A computational notebook on a nanobody against a DUF4440 domain-containing protein

The surface that the binder covers is a patch of neighboring strands and loops on a DUF4440 domain-containing protein from Eubacteriales. The binder is a nanobody, a single antibody domain that makes contact mainly through three loops, CDR1, CDR2 and CDR3. Both chains are numbered sequentially.

Target sequence: MSQEEKMVLETYQSFQQAMIDKDMDQLRKLTRESVIFTHMSGKKQTRDEFFDDIKNGILNYYQSNLLEVRITYEKPYFHLTGMSELKAKVYGITGTWRLPINQYYMKINGRYLLTGKEDL

Starting nanobody, the first baseline: EVQLVESGGGVVQPGGSLRLSCVASRISSGMNFMAWYRQTPGNQRDWLATIFSNGGSDYADSVKGRFTVSRDNAKNTVYLQMNSLRPEDTALYYCRDSMNNYWGQGTLVTVSS

In silico complex, binder last:
Amino acid sequence: MSQEEKMVLETYQSFQQAMIDKDMDQLRKLTRESVIFTHMSGKKQTRDEFFDDIKNGILNYYQSNLLEVRITYEKPYFHLTGMSELKAKVYGITGTWRLPINQYYMKINGRYLLTGKEDL
Amino acid sequence: EVQLVESGGGVVQPGGSLRLSCVASRISSGMNFMAWYRQTPGNQRDWLATIFSNGGSDYADSVKGRFTVSRDNAKNTVYLQMNSLRPEDTALYYCRDSMNNYWGQGTLVTVSS
């Protein structure tokens, strides 16, 4: 795994931990404002909508385990695909789910940020 | 193996109503997140609504107020009640078990004069 791929993976893990901790400042630092999240229900949310749902307890994340990961460079993005195991309580339903990952990261000012291609 | 079968599609005039059904077989983990999507030719499937196992629901803005999702757990069935239909609602409608990523075959709804 290249150094750039390791940095992308570190951003991914930091983002998962920020969701668990409900750390709004960290969530904003790790993402571009234009990113769109597709929720496991199928709903697409703007960044602010997704973060508000975390803040307000509609979405609650307790554990995120990376089961499979592949990072490829697709200029100008790093494409992270794989599988996660997510322990959460979402819309009042508690569970542990295996969910596919399909995320894009972009290097901006020395940092790797989660960004929109509206894929997920 | 989960199998989803949609039914209830048809031809209806603008302003009319239809009720779609999605019957699920061999549900092992329950129907935690059951969703409706629609698709027009050449486009991606659009999310419309999701019903949760606890009875809660959520809707895309484009259909909120006109469409209602409901469930009958005894029949392993999810419904989409569509009211005030418009020509732009013409599409192939799919049921999805979002957590297990199973899709039905789709049922066609045509809204036309």

The target's strands supply Gly42, Lys43, Val90, Ile93, Trp97 and Pro100, among others, and its loops add Met40, Ser41, Tyr91 and Gly92. The patch is largely greasy and aromatic, with a positive charge at Lys43 and exposed backbone at Ser41 and Tyr91. On the binder, Phe33 in CDR1 packs against Met40, Ser41, Val90 and Ile93. In CDR2, Thr50 hydrogen-bonds through its side chain to the backbone of Ser41, Phe52 packs on Tyr91 and Ile93, Asn54 hydrogen-bonds to the backbone of Tyr91, and Asp58 forms a salt bridge with Lys43. Trp47, a framework residue, lies over Gly42 and Lys43, while Met99 in CDR3 packs on Met40 and Trp97.

Structures and outcomes here are all model-based predictions; no experiment has tested any of them.

The first mutant carries F33I, a swap in CDR1. Its predicted affinity is far lower, so the baseline stays. Phe33 packs on the target's Met40, Ser41, Val90 and Ile93; with Ile33 the model finds no placement it trusts, so there are no new contacts to compare. A likely reason is that Ile is smaller and lacks the flat ring.

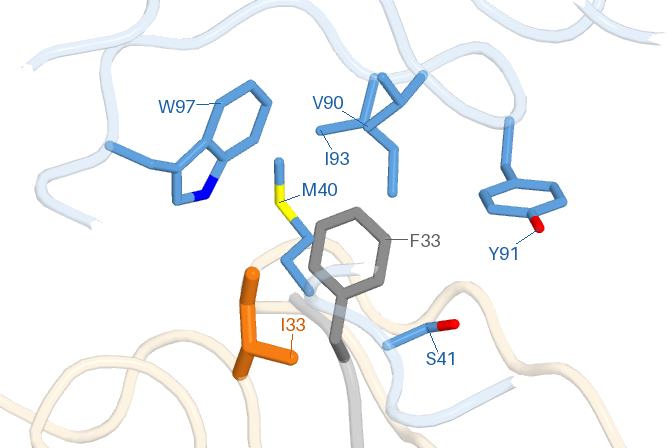
Close-up of F33I, with the old side chain in gray, the new one in orange and the target's Met40, Ser41, Val90, Tyr91, Ile93 and Trp97 in blue. These views use one predicted model apiece and draw its polar contacts as dashes; the text follows the consensus of the predictions, so the two can differ.

The next mutant is F52P, in CDR2. It comes out far behind in the prediction and is not carried forward. Phe52 rests on the target's Tyr91 and Ile93, and the complex with Pro52 has no reliable placement. Pro has no aromatic ring to offer Tyr91, and its rigid backbone may also disturb the loop.

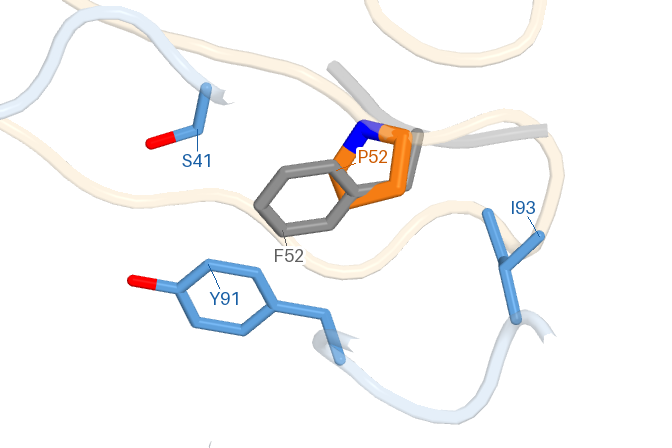
Close-up of F52P beside the target's Ser41, Tyr91 and Ile93.

F52H/S53T makes two neighboring swaps in CDR2. Predicted affinity is again far lower, and the baseline holds. Phe52 packs on the target's Tyr91 and Ile93, while Ser53 only grazes Ile93; the mutant gives no dependable pose. His is more polar than Phe, which may suit this greasy spot poorly, but the pair alone cannot say which swap matters.

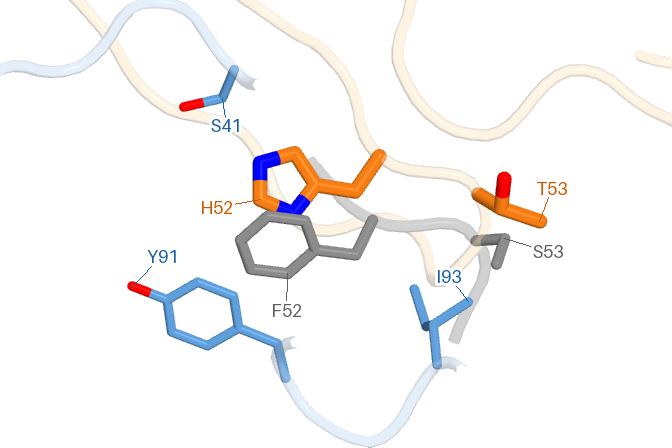
Close-up of F52H/S53T beside the target's Ser41, Tyr91 and Ile93.

S53T now appears by itself. Predicted affinity is essentially unchanged, and the baseline is kept. Thr53 touches the target's Ile93 as lightly as Ser53 does. Nearby, Asn54 loses its hydrogen bond to the backbone of Tyr91 and packs on Ile93 instead. Since Ser and Thr are close in size and polarity, a small effect is unsurprising, and suspicion in the previous mutant shifts toward His52.

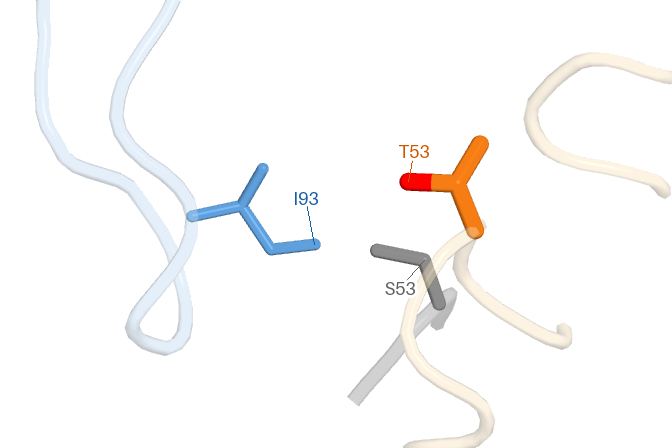
Close-up of S53T beside the target's Ile93.

T50Y/N54L changes two CDR2 residues that both bond to the target's backbone. The mutant falls far behind in the prediction, leaving the baseline in place. Thr50 bonds to Ser41 and Asn54 to Tyr91 before the swaps; afterward no pose is trustworthy. Tyr is much bulkier than Thr, and the side chain of Leu cannot hydrogen-bond, so either swap could be to blame.

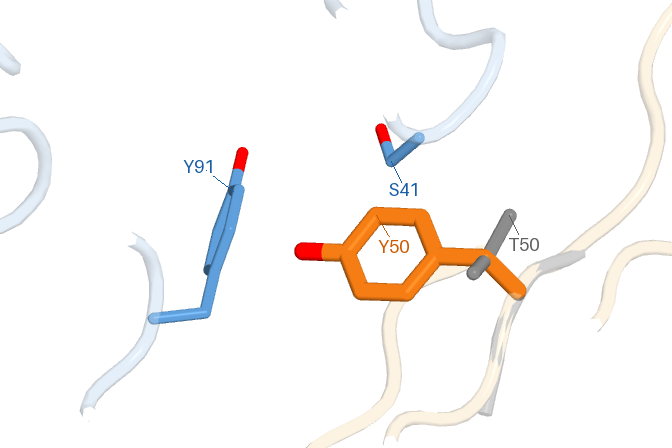
Close-up of T50Y, with the mutant laid onto the earlier design's pose, beside the target's Ser41 and Tyr91.

N32D/F33V pairs two adjacent CDR1 swaps. Predicted affinity is lower, and the baseline does not move. Asp32 keeps only a faint touch on the target's Trp97, and Val33 merely brushes Met40 and Ser41, where Phe33 packed firmly on those two and on Val90 and Ile93. Trp47 gains a hydrogen bond to the backbone of Ser41. Val is probably too small to fill the space Phe occupied, though Asp32 may contribute.

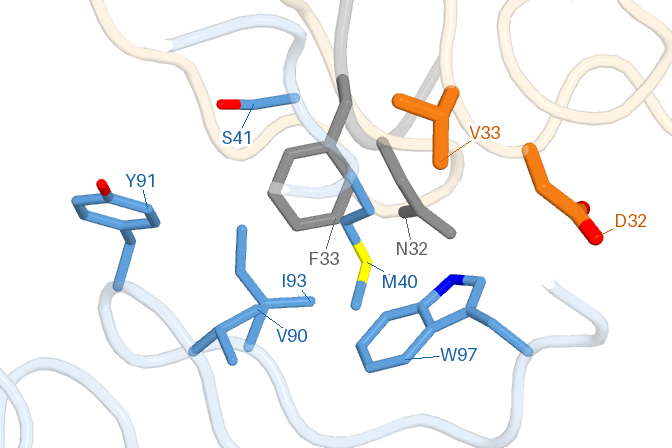
Close-up of N32D/F33V beside the target's Met40, Ser41, Val90, Tyr91, Ile93 and Trp97.

F33I/S53R joins a CDR1 swap to one in CDR2. It comes out far behind in the prediction, so the baseline remains. Phe33's packing and Ser53's slight touch on the target's Ile93 give way to a complex without a credible pose. Ile33 alone already had this outcome, so the effect of Arg53 cannot be read from the pair.

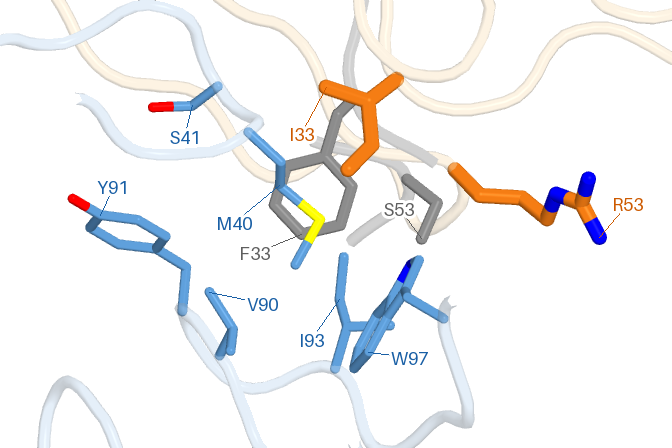
Close-up of F33I/S53R beside the target's Met40, Ser41, Val90, Tyr91, Ile93 and Trp97.

F33L puts another aliphatic side chain in CDR1. Its predicted affinity is far lower, and the baseline is retained. Phe33's contacts with the target's Met40, Ser41, Val90 and Ile93 have no dependable replacement, because the model cannot place Leu33 with confidence. As with Ile, the smaller, branched side chain may fill the site poorly.

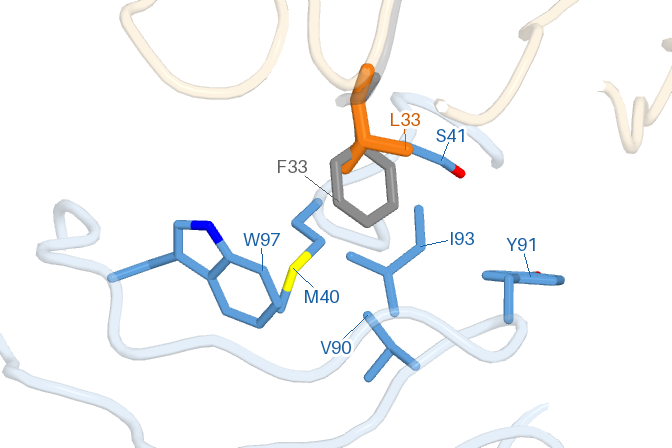
Close-up of F33L, with the mutant laid onto the earlier design's pose, beside the target's Met40, Ser41, Val90, Tyr91, Ile93 and Trp97.

N54I is a single swap in CDR2. The mutant lands far behind in the prediction, and the baseline carries on. Asn54 hydrogen-bonds to the backbone of the target's Tyr91; Ile54 yields no trusted pose. The side chain of Ile cannot make that bond, a plausible part of the cost, although S53T lost the same bond without a predicted penalty.

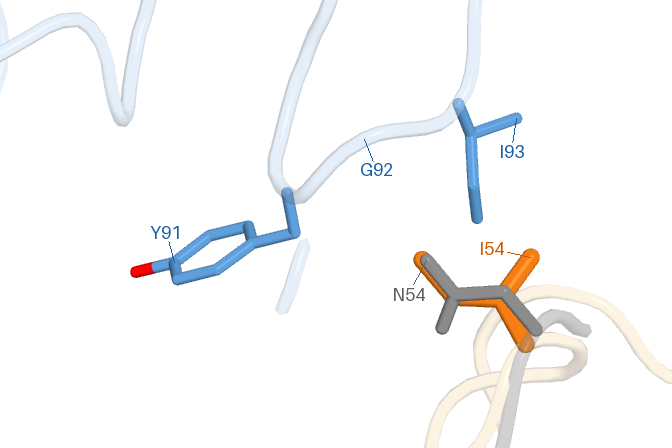
Close-up of N54I beside the target's Tyr91, Gly92 and Ile93.

T50N/S53Q alters two more CDR2 positions. Predicted affinity is far lower, and the baseline is unchanged. Thr50 bonds to the backbone of the target's Ser41 and packs on it, and Ser53 lightly meets Ile93; the mutant has no reliable pose. Asn and Gln are both polar, so lost polarity is not an obvious cause, and the two swaps cannot be separated.

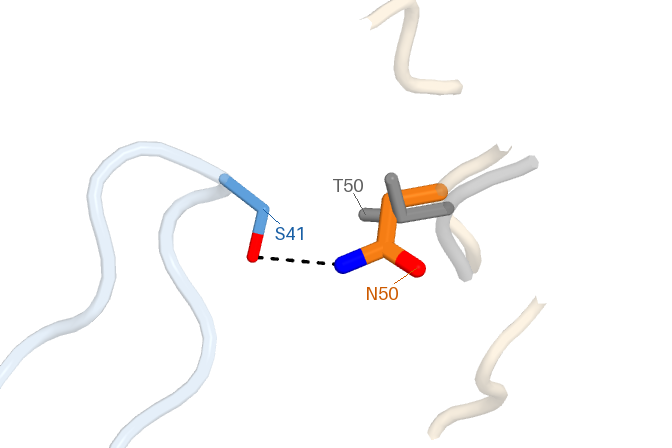
Close-up of T50N beside the target's Ser41.

M99Q is a single swap in CDR3. Predicted affinity is higher, and this mutant becomes the baseline. Met99 packed on the target's Met40 and Trp97; Gln99 still packs on Trp97 and now hydrogen-bonds to it. Asn32 also packs on Ile93, and Trp47 bonds to the backbone of Ser41. A polar side chain that can both pack on and bond to Trp97 probably helps.

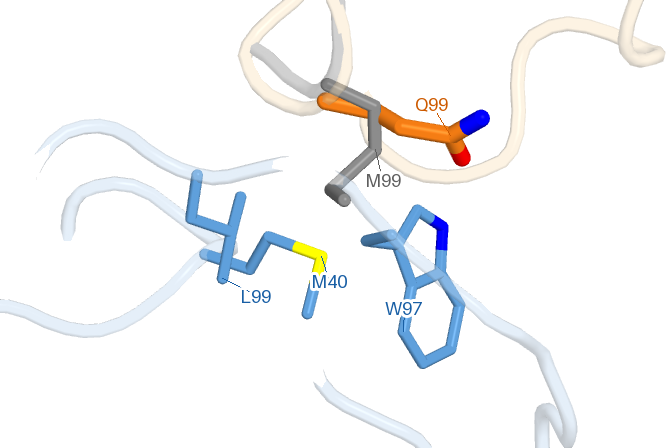
Close-up of M99Q beside the target's Met40, Trp97 and Leu99.

F33Y/A35G, two CDR1 swaps, is tried on the new baseline. It comes out far behind in the prediction, so the Gln99 design stays. Phe33 here packs on the target's Met40, Ser41, Val90, Ile93 and Trp97. Tyr33 keeps the last three and bonds to the backbone of Val90, but loses Met40 and Ser41; Gly35 loses Ala35's slight touch on Ser41. Phe52, Asn54 and Gln99 gain contacts, so the contacts do not readily explain so large a drop. The added polar hydroxyl may be unwelcome, or Gly35 may loosen the loop.

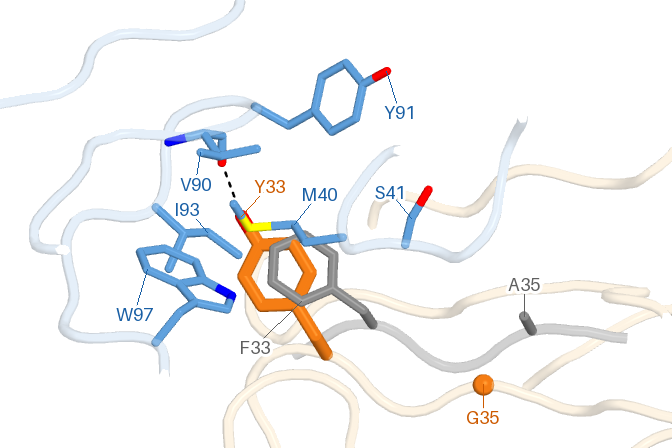
Close-up of F33Y/A35G beside the target's Met40, Ser41, Val90, Tyr91, Ile93 and Trp97.

N32D/F33I returns to the adjacent CDR1 pair. Predicted affinity is lower, and the baseline stands. Asp32 still packs on the target's Ile93, as Asn32 does. Ile33 holds Met40, Ser41 and Trp97 but gives up Val90 and Ile93. Its smaller size is a reasonable suspect, though Asp32 also brings a negative charge.

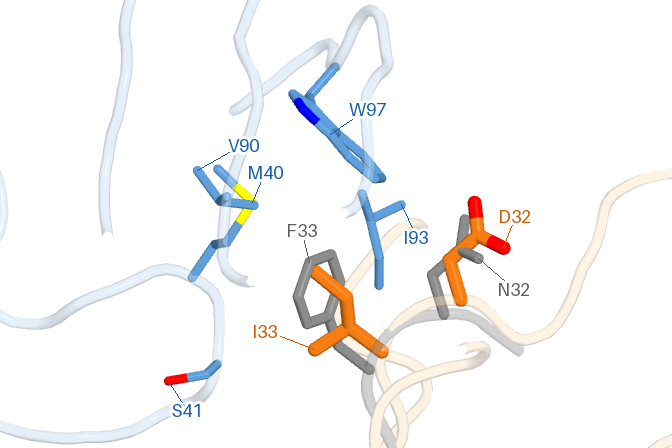
Close-up of N32D/F33I beside the target's Met40, Ser41, Val90, Ile93 and Trp97.

N101D is a lone swap in CDR3. The prediction puts it level with the baseline, which is kept. Neither Asn101 nor Asp101 holds a steady contact with the target, in keeping with a small effect. Trp47 loses its hydrogen bond to the backbone of Ser41, with no visible cost.

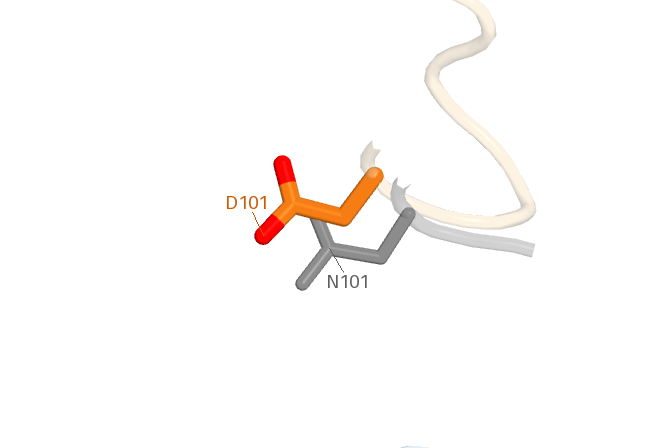
Close-up of N101D, with no target residue near enough to be drawn.

D58E/S98R combines swaps in CDR2 and CDR3. Predicted affinity is about the same, and the baseline does not change. Glu58 keeps the salt bridge with the target's Lys43 and adds packing and a hydrogen bond at Tyr91. Arg98 replaces Ser98's light touches with packing on Met40, Ser41 and Gly42, bonds to the backbone of His39 and Met40, and a salt bridge with Asp119. The binder also shifts on the surface, which may offset these gains; the contacts alone do not explain the tie.

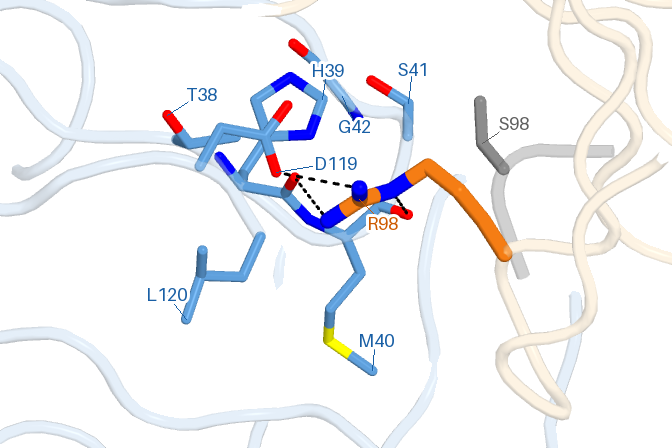
Close-up of S98R beside the target's Thr38, His39, Met40, Ser41, Gly42, Asp119 and Leu120.

N32D/F33L is another double swap in CDR1. It comes out behind in the prediction, and the baseline persists. Asp32 packs on the target's Ile93, while Leu33 keeps Met40, Ser41 and Trp97 but not Val90 or Ile93. The pose shifts, with Asn54 reaching Ile93 and Asn101 reaching Pro100. Leu's smaller bulk may be at fault, but Asp32 is not excluded.

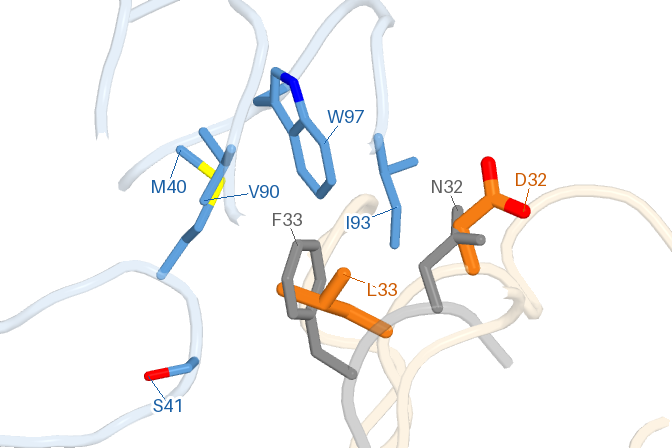
Close-up of N32D/F33L beside the target's Met40, Ser41, Val90, Ile93 and Trp97.

N32S/F52P touches CDR1 and CDR2 together. Predicted affinity is lower, so the baseline is not replaced. Ser32 and Pro52 each make only slight contact with the target's Ile93, where Asn32 packed on Ile93 and Phe52 on Tyr91. Phe33 also loses Met40, while Asn54 and Gln99 gain contacts. Losing the aromatic ring at 52 is a likely factor, shared perhaps with the shorter Ser32.

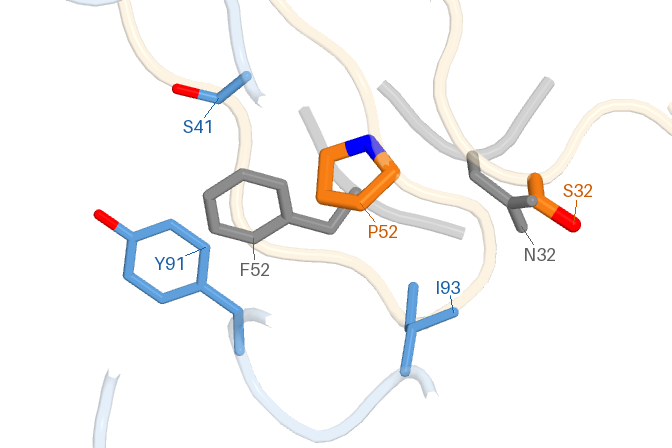
Close-up of N32S/F52P beside the target's Ser41, Tyr91 and Ile93.

F33M/N101D links swaps in CDR1 and CDR3. The mutant comes out ahead in the prediction and becomes the baseline. Met33 packs on the target's Met40, Ser41 and Trp97 but leaves Val90 and Ile93, just as Ile33 and Leu33 did, so that loss cannot by itself decide the outcome. Asp101 now packs on Pro100, Phe52 reaches Ser41, Asn54 reaches Ile93, and Gln99 bonds to the backbone of Thr96. N101D alone was neutral, which points to Met33 or to the combination; Met's long, unbranched, flexible side chain may adapt better here.

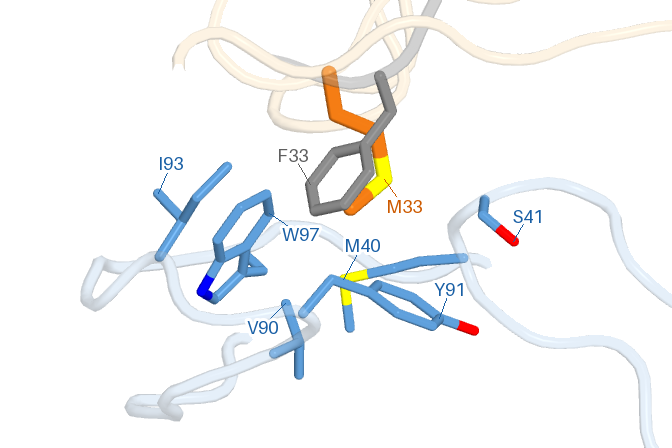
Close-up of F33M beside the target's Met40, Ser41, Val90, Tyr91, Ile93 and Trp97.

N54L/D58Y changes two CDR2 residues on this baseline. Predicted affinity is far lower, and the baseline remains. Asn54 bonds to the backbone of the target's Tyr91 and packs on Ile93, and Asp58 holds its salt bridge with Lys43; the mutant has no pose worth trusting. Leu cannot replace the bond, nor Tyr the negative charge, and the pair does not show which costs more.

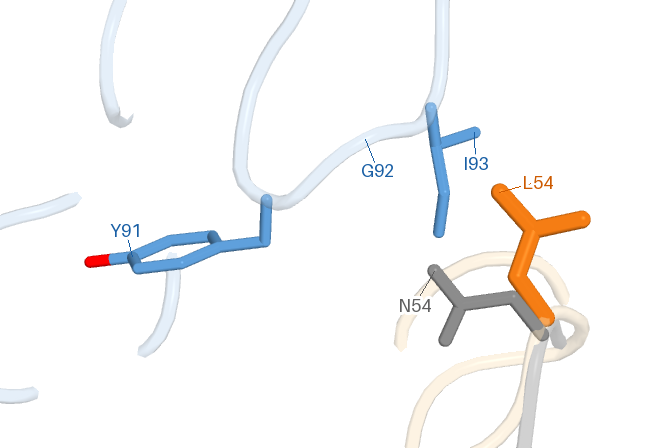
Close-up of N54L, with the mutant laid onto the earlier design's pose, beside the target's Tyr91, Gly92 and Ile93.

The overall best is therefore the design carrying F33M, M99Q and N101D. Its predicted affinity is far higher than the starting nanobody's, though the model is only moderately confident in the interface.

Final sequence: EVQLVESGGGVVQPGGSLRLSCVASRISSGMNMMAWYRQTPGNQRDWLATIFSNGGSDYADSVKGRFTVSRDNAKNTVYLQMNSLRPEDTALYYCRDSQNDYWGQGTLVTVSS

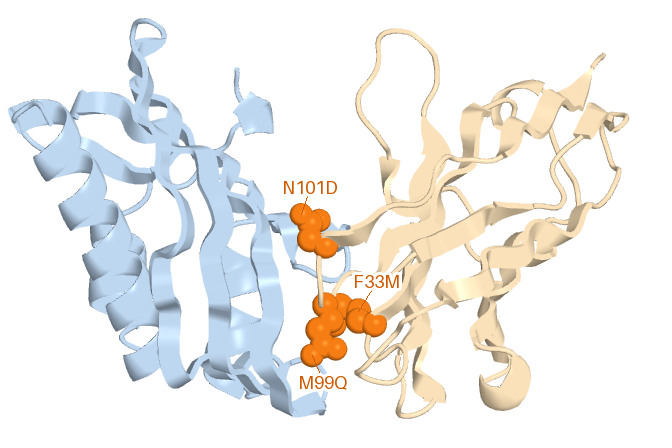
The whole final complex, with the target in pale blue, the binder in pale orange and the side chains that differ from the start as orange spheres.

What this target wants, as far as the predictions go, is a binder that meets its greasy strands with well-fitted side chains and its exposed backbone with polar ones. At position 33 they favor Met, with Phe next; Ile and Leu fall behind even alone, while Val and Tyr do so only in pairs. Position 52 favors Phe over Pro, and probably over His. Gln at 99 is the clearest single gain, pairing polarity with packing on the target's Trp97. Asn at 54 is favored over Ile, and probably over Leu. Thr at 50 is best kept, though its replacements were tested only in company. At 58 a negative charge facing the target's Lys43 looks worth keeping: Glu was tolerated alongside Arg98, while Tyr failed alongside Leu54. Positions 53 and 101 tolerate the modest swaps S53T and N101D. The predictions advise against small or branched side chains at 33, loss of the ring at 52, and greasy replacements at 54. They also caution that added contacts, even a new salt bridge, do not guarantee a higher predicted affinity.